# Side-chain replacements in a minibinder against a DUF458 protein

The target was a DUF458 domain-containing protein from Eubacteriales, possibly one domain of it: MLPNVAVEFDENSIFRSLGKGNLTFREAFEEIIKFIEADTNSSYRISIGTDSHVGNGTLFVTCIHVHRIGKGAIGFLHKSLMSRPIRNLREKIYMETCMSLQLAYLFDEEKIDRIYKALGKNGKSPTKGVTFEFHIDIGKRGETKALINEMVGMVSGLNFIPKIKPDSYCASCFADRYTKAI

The starting design was a 64-residue minibinder with two helices: DEYDEQLESLRILLKNLYERFYEVAENPSDDNDEEREEFLRFLLKMMIFLERIMKRIERRKRRQ

The two are predicted to dock like this:
Amino acid sequence: MLPNVAVEFDENSIFRSLGKGNLTFREAFEEIIKFIEADTNSSYRISIGTDSHVGNGTLFVTCIHVHRIGKGAIGFLHKSLMSRPIRNLREKIYMETCMSLQLAYLFDEEKIDRIYKALGKNGKSPTKGVTFEFHIDIGKRGETKALINEMVGMVSGLNFIPKIKPDSYCASCFADRYTKAI
Amino acid sequence: DEYDEQLESLRILLKNLYERFYEVAENPSDDNDEEREEFLRFLLKMMIFLERIMKRIERRKRRQ
């Protein structure tokens, strides 16, 4: 049974890996470190984002995507359910962004430092080897422009760079990228 | 400074969530009561989360 959307993310939250089954967030983070350590000469893009699918209720899919530029990726999906079908676009974006914010705050200073240390084992500047992106699924319609400014402002000051469409793809295009990556 | 930017952005989000909570709570809707209650619970949980984060940031600001 899927967790309710109101359950807060923590180190024990279950993410489905596309190669290793269900992992806690703690375990998924260790897999990210292993993935980076396997090729410290590559550049990485770590993206987070949430998408929602409306049916009888609303399914939220929150994703972590770790792209080794030009060489493949790994990813982790968290699914949660709300019984209410969310009809309001503003509500959907608020919920999606709030879900992604919780995940962004799990990537705390210690975890970011561990990523930098893993990259720095090759002697290069680690901050140039990784980009952190926060993907917000908005950016095309007039009613969303004011909302765009709100959402981008809320992410300012995080270690994650906000991206909107067409540059936001994490949750919506995630499966396609994994079909191509090995 | 960077802490002040973080705090201001979080205040704006918190204000927007509070306004949405108030709108839903004070207006009868076509949604059934259980679905509305679930949504209100989510909004409340998110507001509590944001307040916790802001307090953490405020404590870090005082230590600098």

The site centered on a target helix bearing Y94, M95, C98, Q102 and Y105, with charged R90 and E91 at one end. Flanking it were the target's M82–I86 stretch, its N-terminal loop and a helix carrying E150 and M154. All structures and outcomes here were computed, not measured. Each trial was built on and compared with the incumbent, the best design up to that point.

Trial 1. L13->F changed a leucine in the binder's first helix that rested on target M154. The variant scored above the starting design and became the incumbent. The phenylalanine kept M154 and also reached the target's Y94, C98 and M151, probably filling a hydrophobic space between two helices that leucine had left partly empty.

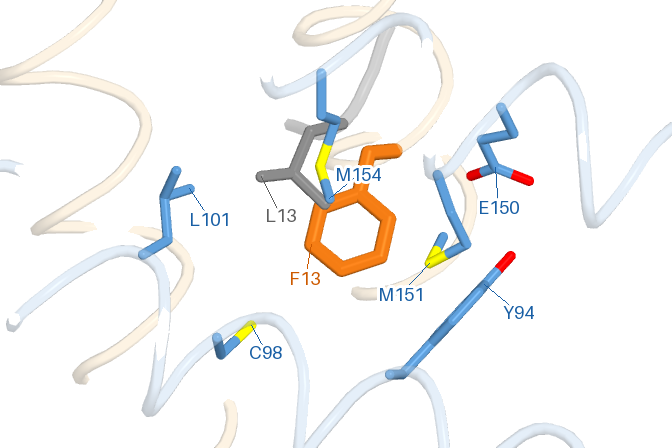
L13->F near target Y94, C98, M151 and M154, with the old side chain in gray, the new one in orange and target residues in blue. Dashes in these pictures mark polar contacts in a single prediction; some don't hold up in repeat predictions, and the text doesn't count them.

Trial 2. E5->V + F49->W replaced a first-helix glutamate with no steady target contact and a second-helix phenylalanine lying against target L101, Q102 and Y105. The pair was predicted to stabilize the complex, and both were carried forward. The valine only grazed target G153 and S156, while the tryptophan kept the phenylalanine's partners. The larger ring may have covered them better, but neither replacement was tested alone.

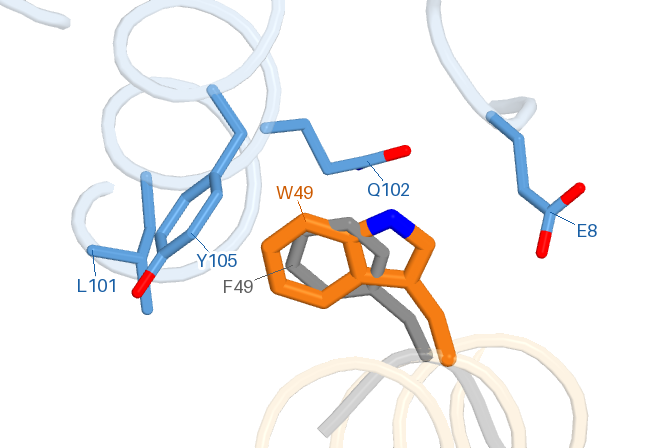
F49->W with target E8, L101, Q102 and Y105.

Trial 3. F39->V shrank a second-helix residue that touched target M82, R84, I86 and M95. It underperformed in silico and was dropped. Valine retained M82 and R84 but lost I86 and M95, suggesting that it was too short to span this largely hydrophobic patch.

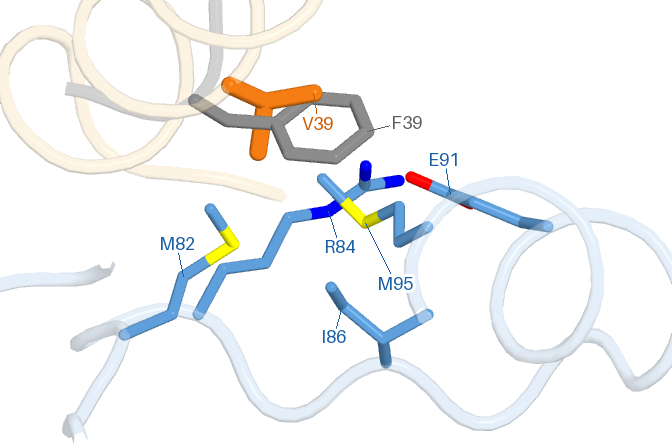
F39->V with target M82, R84, I86 and M95.

Trial 4. L17->K put a positive charge in the first helix, where leucine lay against target Y94. The design scored far below the incumbent. No reliable binding arrangement emerged, so the new contacts were unknown, but burying a charge beside the tyrosine ring would plausibly be costly.

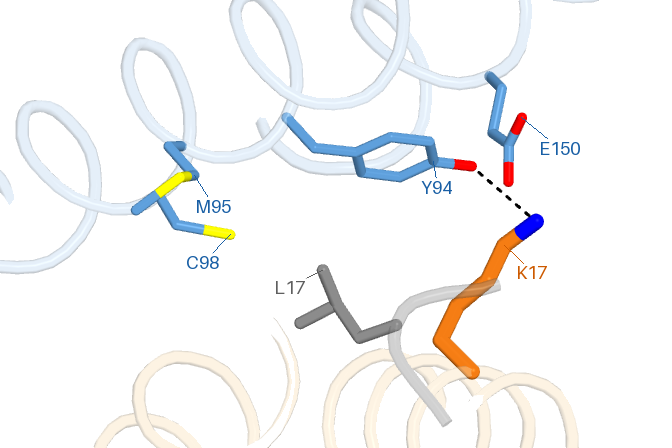
L17->K with target Y94, M95, C98 and E150.

Trial 5. I53->K replaced an isoleucine late in the second helix that leaned on target Y105. This was predicted to destabilize the complex severely. Again the binder could not be placed with confidence. A compact nonpolar side chain probably suited the aromatic surface better than a flexible, charged one.

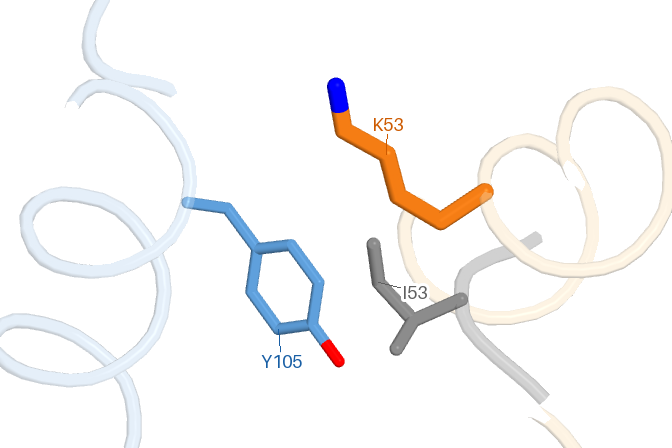
I53->K beside target Y105.

Trial 6. E38->L + R60->M altered two second-helix residues. The glutamate touched target M82 and hydrogen-bonded to S83, including its backbone, while the arginine had no lasting partner on the target. The variant underperformed by a wide margin in silico. Leucine touched only target L2, and methionine made no steady contact. The lost hydrogen bonds were a likely cause, though the pairing left that open.

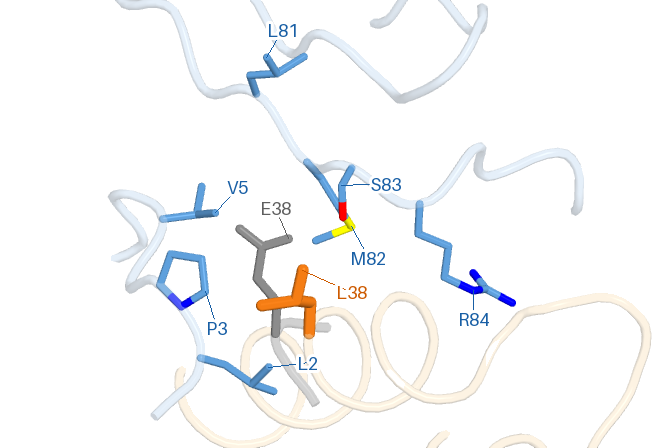
E38->L with target L2, M82, S83 and R84.

Trial 7. E38->N changed the same glutamate, with its links to target M82 and S83, on its own. It scored far below the incumbent. Asparagine held no steady contact, so polarity alone was not enough. Together with the leucine variant, this suggested that bonding to S83 depended on glutamate's reach and carboxylate.

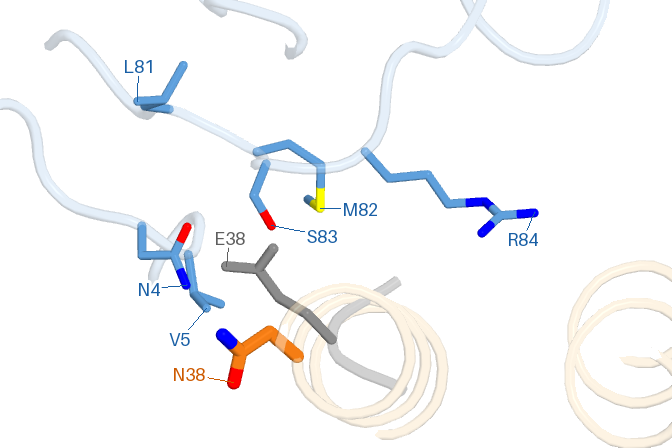
E38->N with target M82, S83 and R84.

Trial 8. V24->A + R60->M trimmed a first-helix valine that just brushed target R84 and E91, and again replaced the arginine that lacked a target partner. A large destabilization of the complex was predicted. Neither new residue engaged the target, yet the binder shifted: its Y3 and L7 met target Y105, and its F13 lost target C98. The slight original contacts did not explain this, and neither replacement could be singled out.

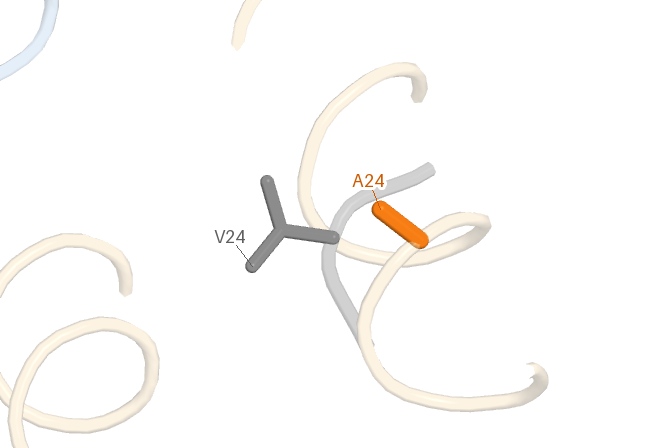
V24->A, with the old binder laid onto the new pose and no target residue near enough to draw.

Trial 9. R20->H replaced a first-helix arginine that formed a salt bridge with target E91 but also sat near the like charge of target R84. The variant scored about level with the incumbent, which stayed. Histidine lay against E91 and hydrogen-bonded to it. Losing the salt bridge may have been offset by that bond and by relief from repulsion.

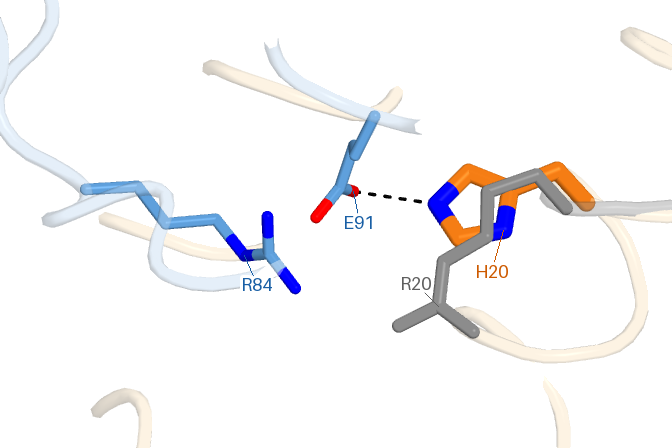
R20->H with target R84 and E91.

Trial 10. E35->R reversed the charge of a second-helix residue resting on target S83 and R84. It underperformed heavily in silico. The prediction gave no trustworthy pose, although repulsion between the new arginine and R84 was a reasonable explanation.

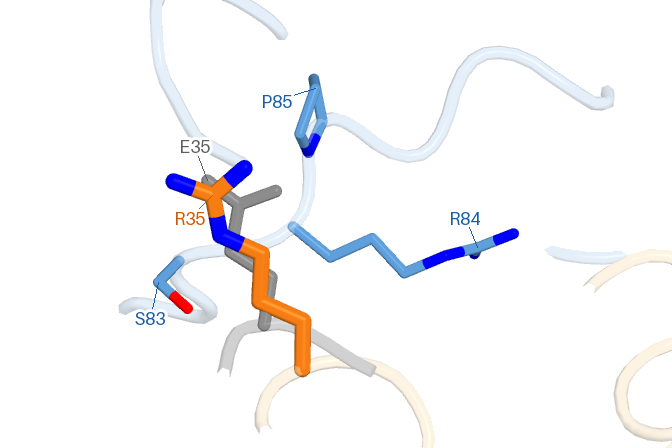
E35->R laid onto the earlier design's pose, with target S83, R84 and P85.

Trial 11. M46->P + I57->V changed two second-helix residues, a methionine touching target C98 and Q102 and an isoleucine at the fringe of target Y105. Together they scored far below the incumbent. Proline kept C98 but lost Q102, while valine still skimmed Y105. Proline cannot donate a helix's backbone hydrogen bond, which made it the likelier cause, though it was not tested alone.

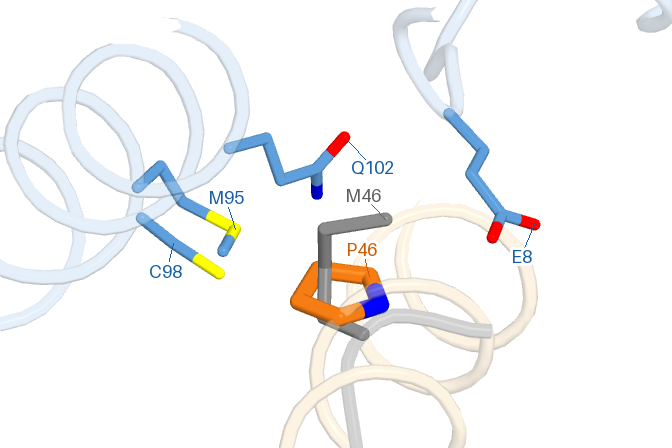
M46->P with target M95, C98 and Q102.

Trial 12. V24->A + F42->Q shortened the valine at the edge of target R84 and E91 and replaced a second-helix ring nestled among target A6, M82, M95 and M99. The combination was predicted to destabilize the complex greatly. No dependable pose was found. A polar amide would probably fit poorly among methionines, but V24->A had appeared in another large loss and could have contributed.

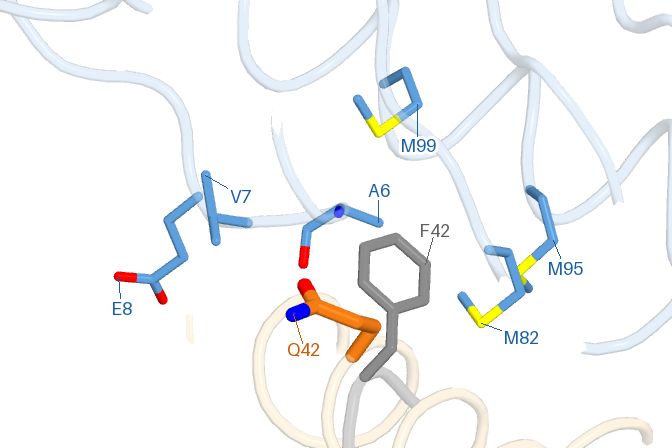
F42->Q laid onto the earlier design's pose, with target A6, M82, M95 and M99.

Trial 13. V24->I enlarged the valine that lightly touched target R84 and E91. It made no clear difference in silico and was not kept. Isoleucine made the same glancing contacts, so the extra carbon apparently found little to pack against.

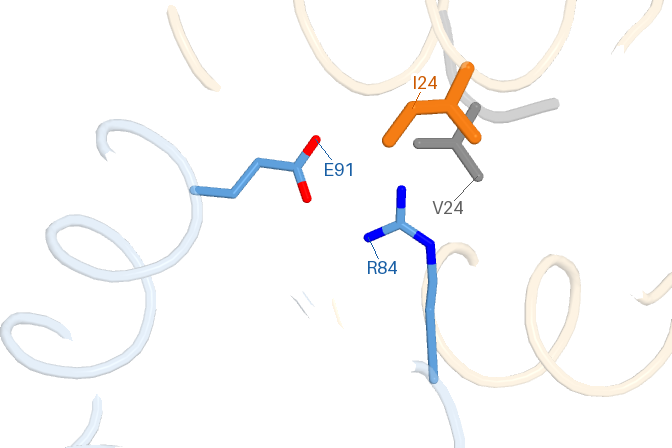
V24->I with target R84 and E91.

Trial 14. F13->W enlarged the binder ring seated among target Y94, T97, C98, M151 and M154. The variant scored below the incumbent. Tryptophan gained a hydrogen bond to target E150 but lost T97, and the binder shifted, breaking the hydrogen bonds from its Q6 to target Y105 and the M154 backbone. The pocket seemed to fit phenylalanine, with leucine too small and tryptophan too bulky.

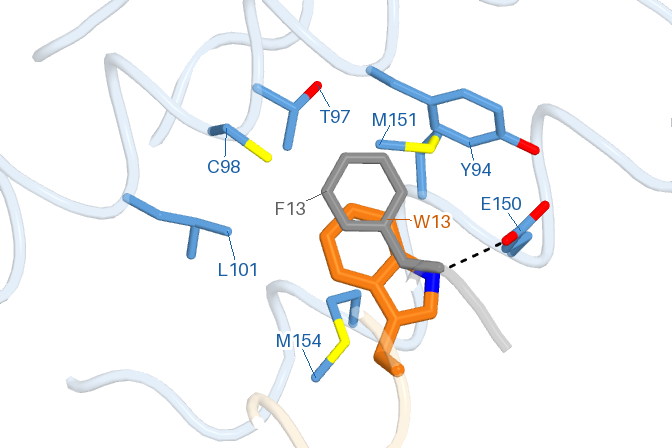
F13->W with target Y94, T97, C98, E150, M151 and M154.

Trial 15. I12->P replaced a residue in the middle of the first helix that lay against target E150. The prediction was a strongly destabilized complex. Proline had no steady target contact, the pose moved, and binder Q6 again lost its hydrogen bonds. A distorted helix could account for effects so far from the replacement.

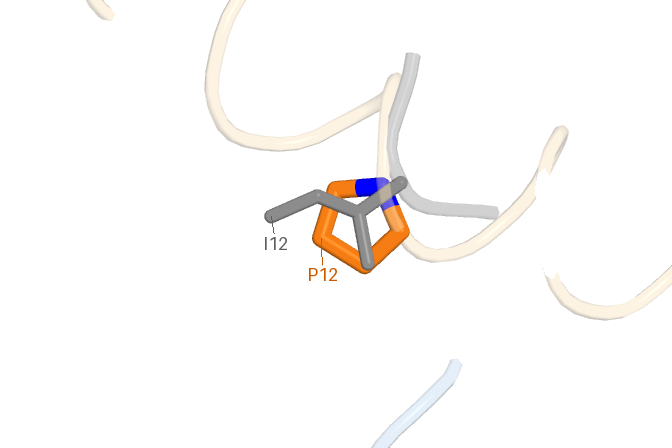
I12->P, with the old binder laid onto the new pose and no target residue near enough to draw.

Trial 16. S9->A + F39->V changed a first-helix serine against target G153 and M154, along with the phenylalanine spanning target M82, R84, I86 and M95. The pair underperformed in silico. Alanine preserved the serine's contacts, while valine kept M95 this time but again missed I86. F39->V alone had produced a similar setback, so it probably accounted for this one.

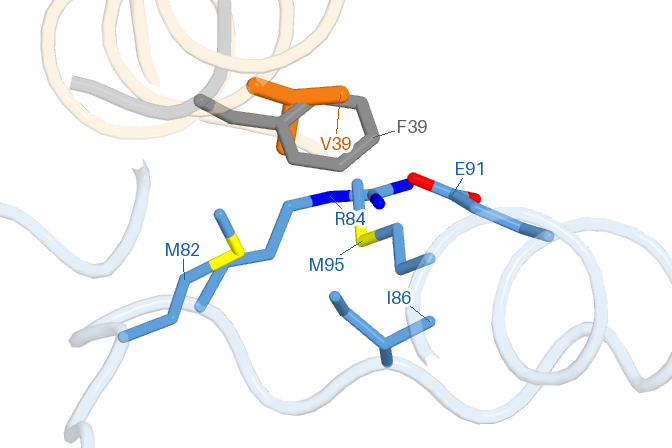
F39->V with target M82, R84, I86 and M95.

Trial 17. R20->I put a branched nonpolar side chain in place of the arginine paired with target E91 and close to target R84. It scored far above the incumbent and took its place. Isoleucine packed against E91 and also Y94. Binder N16 gained hydrogen bonds to target R90 and E150, and binder E2 reached target S156. Histidine had also removed the like-charge pairing without any gain, so the added packing on Y94 and the adjustments around it were the likelier explanation.

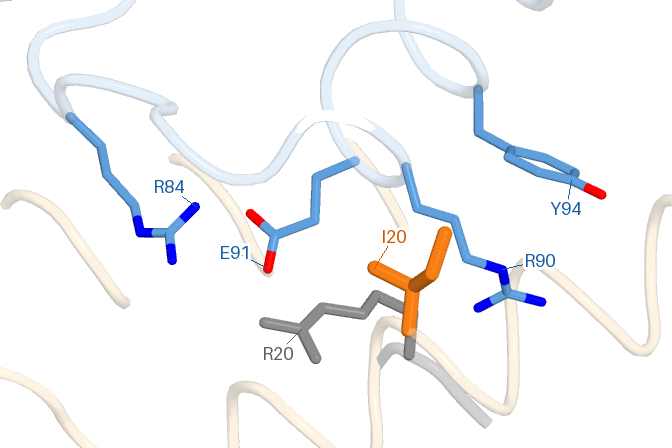
R20->I with target R84, R90, E91 and Y94.

The best design overall carried E5->V + L13->F + R20->I + F49->W and scored far above the start, with a confidently predicted interface: DEYDVQLESLRIFLKNLYEIFYEVAENPSDDNDEEREEFLRFLLKMMIWLERIMKRIERRKRRQ

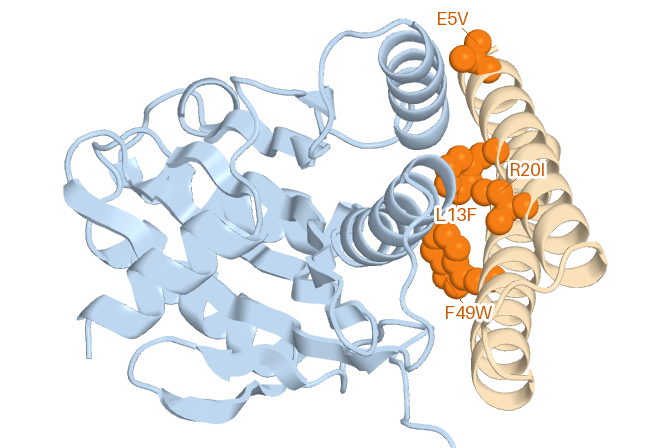
The final complex, with the target in pale blue, the binder in pale orange and side chains that differ from the start as orange spheres.

For this target, the predictions favored a hydrophobic center with well-fitted side chains. On the binder's first helix, that meant phenylalanine at 13 between target Y94 and M154, with leucine at 17 and isoleucine at 20 against Y94. On the second, it meant phenylalanine at 39 over target M82, I86 and M95, and isoleucine at 53 on target Y105. Binder F42, M46 and W49 completed this surface, though they were changed only in pairs.

Around that center, the predictions favored glutamate at binder position 38 to bond with target S83, and glutamate over arginine at 35 beside target R84. Binder Q6 and N16 supplied further modelled hydrogen bonds, while D31, E19 and R52 formed salt bridges with target R84, R90 and E8, respectively. The changes to avoid, on these predictions, were lysine at 17 or 53, a small residue at 39, an oversized ring at 13, and proline within the helices.